A lone tryptophan lay in the binding site of the target, a response regulator from Rhodoblastus (possibly one domain of it). It shared a helix with other hydrophobic side chains and with glutamates, and neighbouring loops made up most of the remaining surface.

Target sequence: MARRLLVVDDDPILAFLVAEWLMEIGCEVVGPARSVSAALELVEREGEALDGALLDVALDGEDSYPIADALALYGIPYAFVTGHGIGALAPGYRDAPALTKPFQFEDLQRTIDGLIALRGREKAE

The starting design was a 65-residue minibinder that met this surface with two helices: NDTIEELIEKIFKRADAIFKQSKMVLEAREKGEASEMKLIEFENFVERSLKKIDELIDELIEKLQ

Co-folded model of the target and the binder:
Amino acid sequence: MARRLLVVDDDPILAFLVAEWLMEIGCEVVGPARSVSAALELVEREGEALDGALLDVALDGEDSYPIADALALYGIPYAFVTGHGIGALAPGYRDAPALTKPFQFEDLQRTIDGLIALRGREKAE
Amino acid sequence: NDTIEELIEKIFKRADAIFKQSKMVLEAREKGEASEMKLIEFENFVERSLKKIDELIDELIEKLQ
Repeated sequence: MARRLLVVDDDPILAFLVAEWLMEIGCEVVGPARSVSAALELVEREGEALDGALLDVALDGEDSYPIADALALYGIPYAFVTGHGIGALAPGYRDAPALTKPFQFEDLQRTIDGLIALRGREKAE
Repeated sequence: NDTIEELIEKIFKRADAIFKQSKMVLEAREKGEASEMKLIEFENFVERSLKKIDELIDELIEKLQ
């Protein structure tokens, strides 16, 4: 079964790139969602059917942290996508995996492999 | 094992993706929104796509022989 990855990003250029590369990896893309409210709606709708998520840190003047909180309630692993590195994340979120822009295909693949591994352990509980 | 037609379709889809991404980057540049980061991301995308197209073309040529 293809792994289902939520993508949250309001930049259409990066969202297109990420979606194309996720499909190349063999994932199914949920979204992309371009706002916190749209993303939260998808998290509620999909629930535990999501296998992971990629969250841009900033969404048109809002932070994506509420989305991370919602994903954590469902036990869904996630990574932040950021242009400013882990140090720019709010203190409570600095332990989350991060993918630093700009990135290569192999960087994305490593991030996704990590999320899938975490998800596999969660589902085996 | 792709057919000749399936290989042609895969090549077209990847070329089409480059075209779509190029249009988005050009639009961003026209708005003054094409940062150096976005241009590097575009370069990375195109480079990967061209590598995959080259691999598909090699496979296609082998099937035509």

Every structure and every effect on binding described here was computed, so each is a plausible estimate and none is a measurement. Each mutant was built from the best design so far, called the parent, and compared with it. All replacements were in the binder.

## Mutant 1: Ala28Leu/Glu41Asp

Binder Ala28, on helix 1, only grazed target Ile13. Binder Glu41, on helix 2, rested against target Pro102, close to the like charge of target Asp11. With Ala28Leu/Glu41Asp present, the binder's hold was predicted to loosen sharply.

No reliable pose emerged. Aspartate kept the negative charge on a shorter side chain and leucine added bulk, so either might have been responsible.

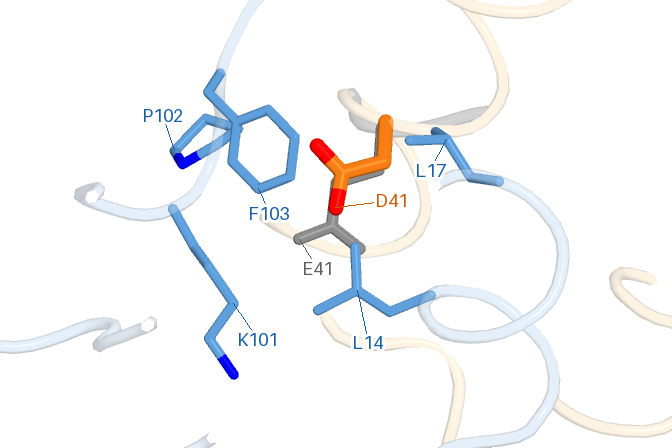
Glu41Asp laid onto the parent's pose, with the old side chain in gray, the new in orange, and target Leu14, Leu17, Lys101, Pro102 and Phe103 in blue. Dashes in these pictures mark polar contacts in a single prediction; only those that persist from model to model count as bonds in the text.

## Mutant 2: Lys31Ser/Met37Ser

Binder Lys31, on helix 1, had no lasting contact with the target, while Met37, on helix 2, lay against target Lys101 and Pro102. The Lys31Ser/Met37Ser complex was predicted to be far less tight than the parent's.

The binder could not be placed with confidence. Serine is small and a poor helix former, so the pair may have cost packing or helix stability.

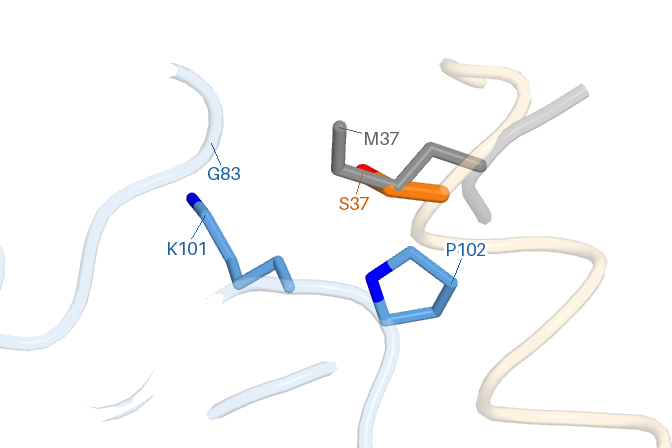
Met37Ser overlaid on the parent's pose, beside target Gly83, Lys101 and Pro102.

## Mutant 3: Phe45Tyr

Binder Phe45, on helix 2, nestled among target Phe16, Leu17, Glu20 and Trp21. In the Phe45Tyr mutant, modelled recognition of the target was much poorer than in the parent.

There was no trustworthy pose to inspect. Tyrosine added only a hydroxyl, which suggested that this largely hydrophobic spot lacked either room or a hydrogen-bond partner for it.

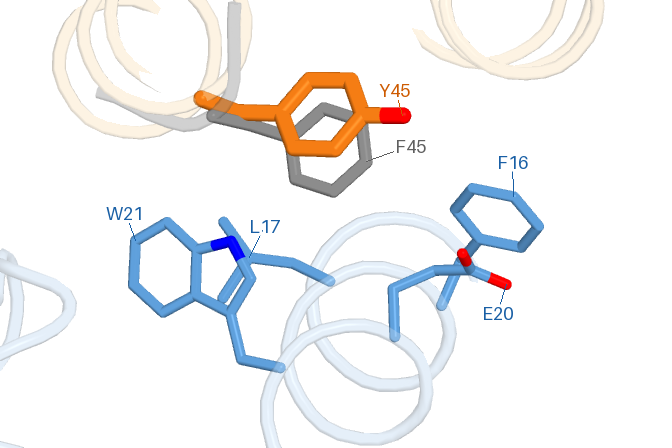
Phe45Tyr overlaid on the parent's pose, among target Phe16, Leu17, Glu20 and Trp21.

## Mutant 4: Phe45Asp

Phe45Asp exchanged the same ring, which leaned on target Leu17 and Trp21, for a short acid. The takeaway was that predicted binding deteriorated severely.

No dependable arrangement was found. Aspartate probably gave up the hydrophobic packing while bringing a negative charge toward target Glu20.

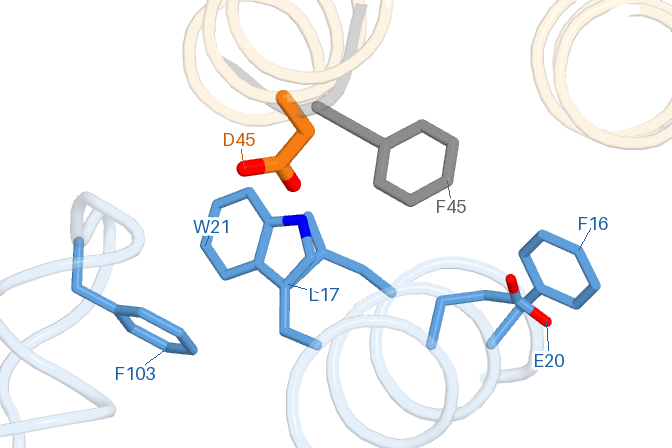
Phe45Asp overlaid on the parent's pose, with target Phe16, Leu17, Glu20, Trp21 and Phe103.

## Mutant 5: Phe45Met

Phe45Met put a flexible, nonpolar chain where the ring had met the target helix around Leu17 and Trp21. With this replacement, the binder's grip was expected to slacken greatly.

The pose was again uncertain. Hydrophobicity alone seemed insufficient, and the flat, rigid shape of phenylalanine probably mattered too.

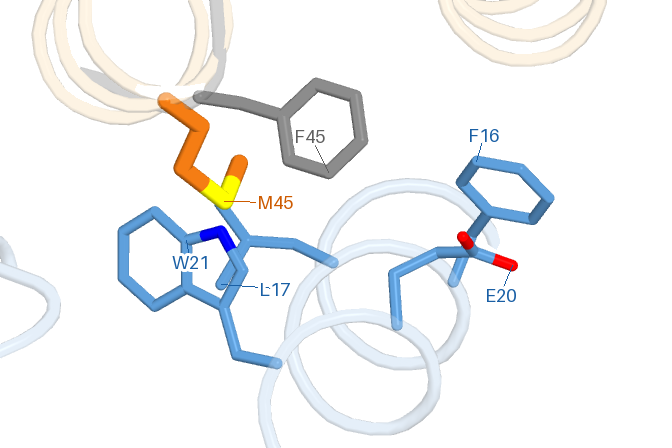
Phe45Met overlaid on the parent's pose, among target Phe16, Leu17, Glu20 and Trp21.

## Mutant 6: Glu41Pro/Phe45His

Both replacements fell on binder helix 2, where Glu41 touched target Pro102 and Phe45 covered the patch beside target Trp21. The Glu41Pro/Phe45His mutant was computed to bind far less tightly than the parent.

It found no convincing position on the target. Proline could have distorted the helix, and histidine offered a smaller, more polar ring, but their effects could not be separated.

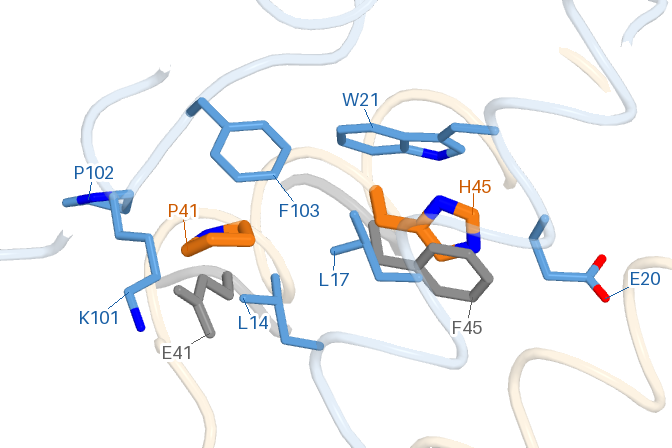
Glu41Pro/Phe45His overlaid on the parent's pose, near target Leu14, Leu17, Glu20, Trp21 and Pro102.

## Mutant 7: Arg48His

Binder Arg48, on helix 2, lay against target Trp21 and Phe105 and formed salt bridges with target Glu24 and Glu106. In the Arg48His mutant, predicted recognition improved, and this design became the parent.

His48 kept the contacts with both aromatic residues, and it packed against and hydrogen-bonded to target Glu24. Binder Lys38 also gained contact with target Ile13. A compact polar ring apparently suited this aromatic and acidic corner well enough to outweigh the lost salt bridges.

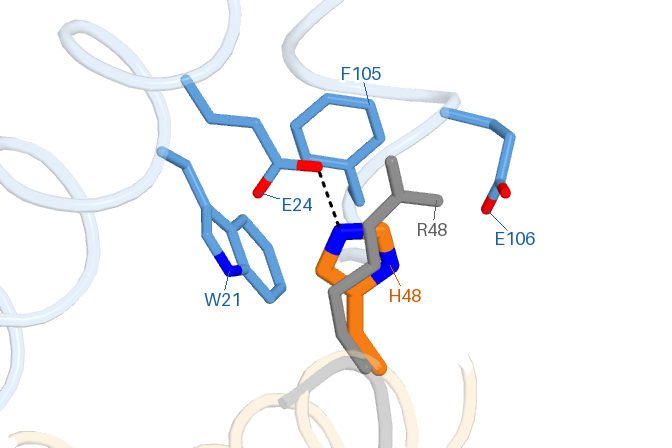
Arg48His with target Trp21, Glu24, Phe105 and Glu106.

## Mutant 8: Arg14Met/His48Asn

Binder Arg14, on helix 1, formed a salt bridge with target Glu24, and binder His48 touched target Trp21, Glu24 and Phe105. For Arg14Met/His48Asn, the upshot was a steep fall in computed binding.

No reliable pose was obtained. Losing the histidine ring was a plausible cause, although the simultaneous loss of the salt bridge left this unproven.

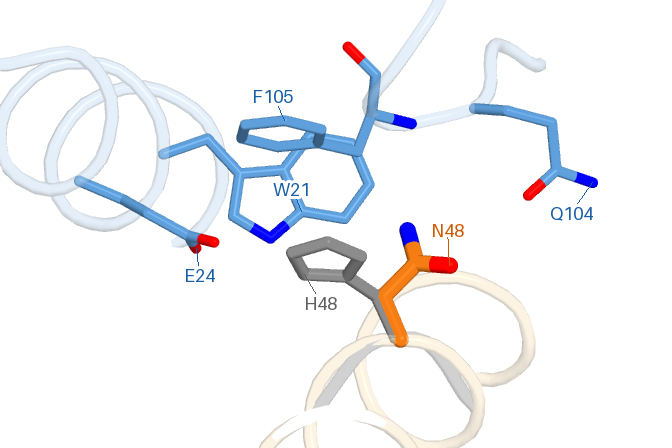
His48Asn overlaid on the parent's pose, with target Trp21, Glu24, Gln104 and Phe105.

## Mutant 9: Val25Asn/Phe45Leu

Binder Val25, on helix 1, contacted target Ile13, and binder Phe45 still sat among target Phe16, Leu17, Glu20 and Trp21. Once Val25Asn/Phe45Leu was in place, the hold on the target was predicted to weaken drastically.

The binding arrangement was unresolved. Asparagine made a nonpolar contact polar, and leucine lacked the broad face of a ring, so both may have contributed.

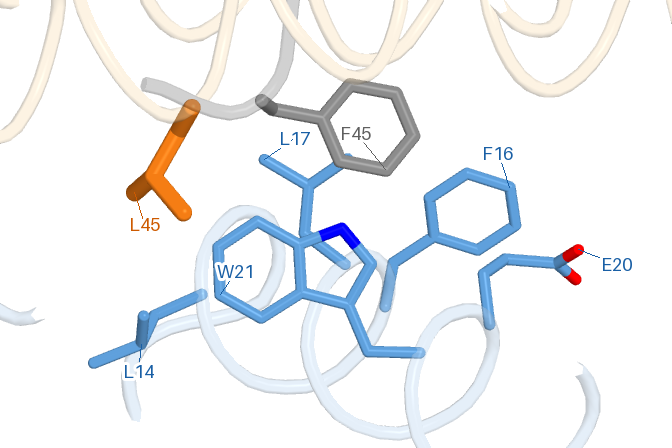
Phe45Leu with target Leu14, Phe16, Leu17, Glu20 and Trp21.

## Mutant 10: Met24Ile/Glu41Gln

Binder Met24, on helix 1, rested on target Ile13 and Phe16. In this parent, binder Glu41 touched target Leu14 and remained near target Asp11. The Met24Ile/Glu41Gln complex was predicted to be tighter than the parent's, and both replacements were carried forward.

Ile24 kept methionine's contacts and added target Pro12. Gln41 fitted against target Leu14, Leu17, Pro102 and Phe103, hydrogen-bonding to the Phe103 backbone. Binder Ala28, Lys38 and Asn44 gained packing against target Ile13, Asp11 and Gln104, respectively. Relief of charge repulsion may have let helix 2 seat better, though neither replacement was tested alone.

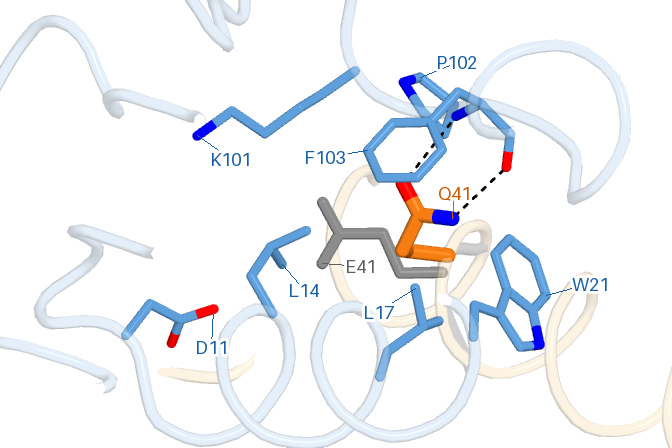
Glu41Gln with target Asp11, Leu14, Leu17, Trp21, Lys101, Pro102 and Phe103.

## Mutant 11: Gln21Leu/Ile24Leu

Binder Gln21, on helix 1, touched target Ile13 and Phe16 and hydrogen-bonded to the Ile13 backbone. Binder Ile24 covered target Pro12, Ile13 and Phe16. In the Gln21Leu/Ile24Leu mutant, modelled recognition surpassed the parent's, making it the new parent.

Leu21 kept the packing without the hydrogen bond. Leu24 retained target Pro12 and Phe16, but both it and binder Ala28 stopped packing against target Ile13. Leucine may have matched this nonpolar patch better than an amide did, but the contacts alone did not explain the gain or assign it to either replacement.

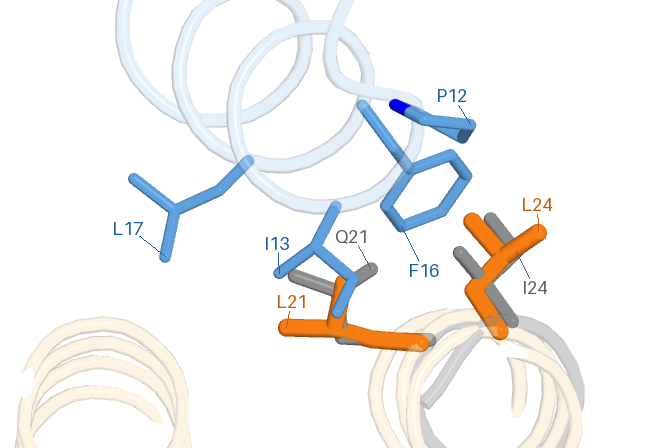
Gln21Leu/Ile24Leu with target Pro12, Ile13, Phe16 and Leu17.

## Mutant 12: Met37Ser/Gln41Leu

Binder Met37 lay along target Lys101 and Pro102, while binder Gln41 met target Leu14, Leu17, Pro102 and Phe103. The takeaway for Met37Ser/Gln41Leu was that predicted binding held about steady, so the parent was kept.

Ser37 only brushed the loop. Leu41 preserved glutamine's packing but lost its backbone hydrogen bond, and binder Asn44 lost its hydrogen bond to target Gln104. Either these interactions were dispensable here, or burying leucine made up for them. Met37Ser, also present in mutant 2, was evidently tolerable in this setting.

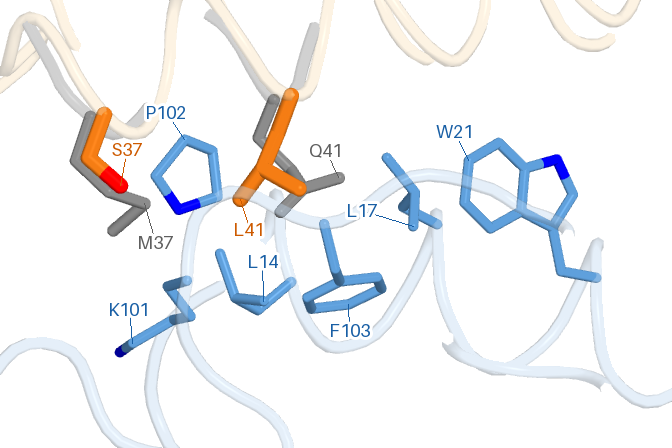
Met37Ser/Gln41Leu with target Leu14, Leu17, Trp21, Lys101, Pro102 and Phe103.

## Mutant 13: Arg14Phe

Arg14Phe removed the binder charge that paired with target Glu24. With it present, the binder's hold was expected to stay much the same, and the parent was retained.

Phe14 leaned on the same glutamate. The salt bridge seemed to be worth no more than this simple packing.

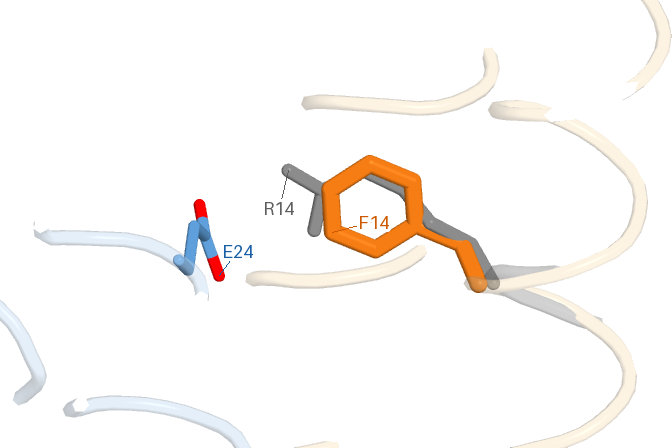
Arg14Phe beside target Glu24.

## Mutant 14: Arg14His/Lys52Met

Binder Arg14 formed its salt bridge with target Glu24, which Lys52, on binder helix 2, scarcely reached. The Arg14His/Lys52Met mutant was computed to bind about as tightly as the parent and was not carried forward.

Both new side chains merely skimmed the glutamate, suggesting that these positions were peripheral.

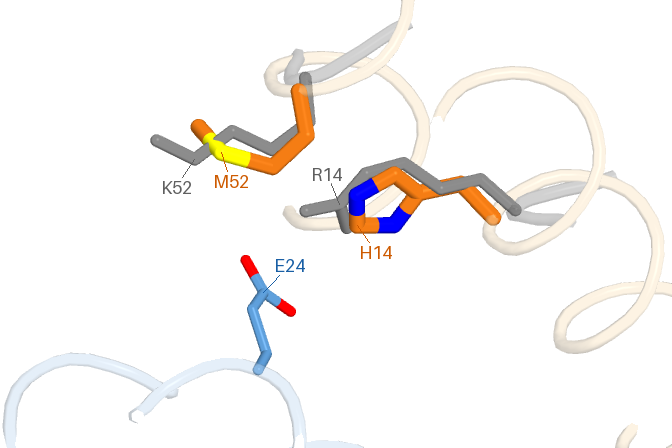
Arg14His/Lys52Met beside target Glu24.

## Mutant 15: Lys38Tyr

Binder Lys38, on helix 2, lay against target Asp11 and Ile13 and formed a salt bridge with the aspartate. In the Lys38Tyr mutant, predicted recognition was poorer than in the parent.

Tyr38 hydrogen-bonded to target Asp11 and packed against it, Ile13 and Leu14. Binder Ala17 and Leu24 gained contact with target Glu20 and Ile13, respectively. The added packing apparently could not repay the loss of a positive charge beside the aspartate.

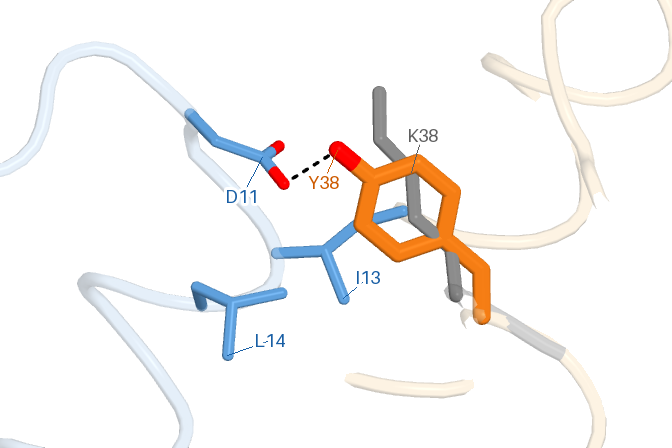
Lys38Tyr with target Asp11, Ile13 and Leu14.

## Mutant 16: Arg14Tyr

Arg14Tyr placed a hydroxyl-bearing ring where arginine had paired with target Glu24. The upshot was little change in modelled binding, and the parent stood.

Tyr14 touched and hydrogen-bonded to that glutamate. The tolerance of this position pointed to His48Asn as the likelier cause of the loss in mutant 8.

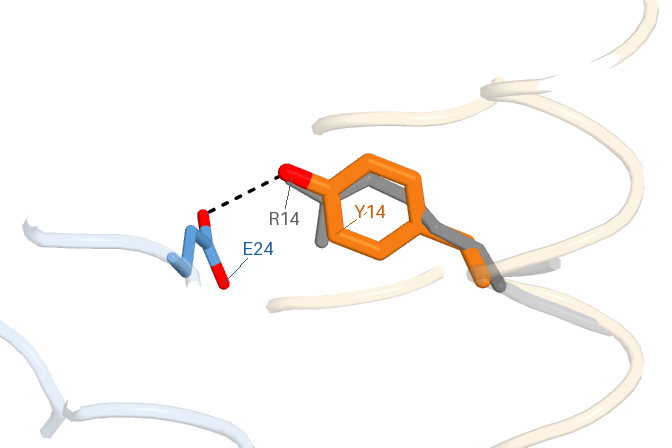
Arg14Tyr beside target Glu24.

## Mutant 17: Ala28Thr/Phe45Thr

Binder Ala28 lay just within reach of target Ile13, and binder Phe45 pressed against target Leu17, Glu20 and Trp21. With Ala28Thr/Phe45Thr present, the binder's hold was predicted to loosen greatly.

Thr28 settled against target Ile13, but Thr45 reached only target Trp21. The missing ring was the probable cause, in line with the single replacements of Phe45.

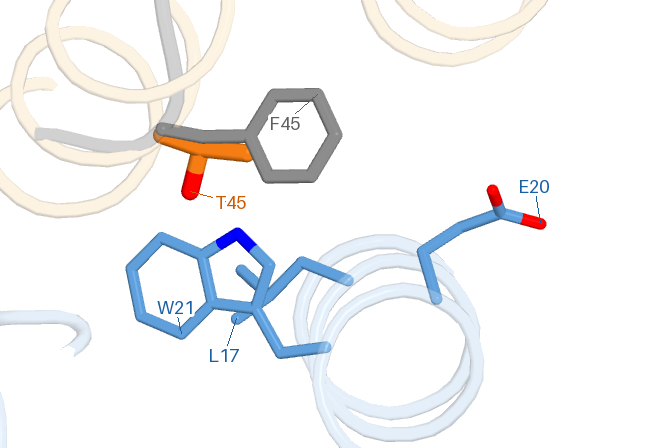
Phe45Thr with target Leu17, Glu20 and Trp21.

## The best design and what the predictions favored

Mutant 11 was the best design overall, with predicted binding far better than that of the start. It carried Gln21Leu/Met24Leu/Glu41Gln/Arg48His.

Final sequence: NDTIEELIEKIFKRADAIFKLSKLVLEAREKGEASEMKLIQFENFVEHSLKKIDELIDELIEKLQ

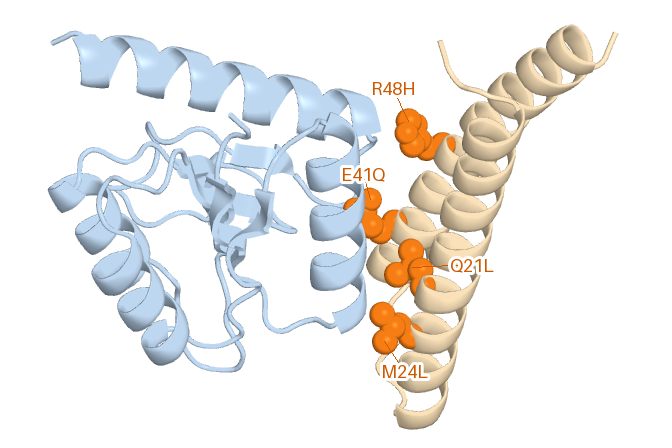
The whole final complex, with the target in pale blue, the binder in pale orange and the side chains that differ from the start as orange spheres.

On binder helix 2, the predictions most clearly favored phenylalanine at position 45, against target Leu17, Glu20 and Trp21. At position 48 they preferred histidine to arginine, beside target Trp21, Glu24 and Phe105. At position 38 they preferred positively charged lysine to tyrosine, opposite target Asp11. Position 41 appeared to suit an uncharged side chain, glutamine or leucine, reaching from target Leu14 and Leu17 to Pro102 and Phe103, though this rested on paired replacements. Binder Asn44 hydrogen-bonded to the target's Phe103 backbone and Gln104 but was never varied.

On binder helix 1, the favored design placed nonpolar Leu21, Leu24 and Val25 over the patch formed by target Pro12, Ile13 and Phe16. Binder position 14 accepted arginine or an aromatic ring about equally.

The predictions argued against an acid at binder position 41, against giving up the charge at 38 and, less directly, against losing the ring at 48. Above all, they disfavored replacing Phe45, even with a side chain as similar as tyrosine or as hydrophobic as methionine.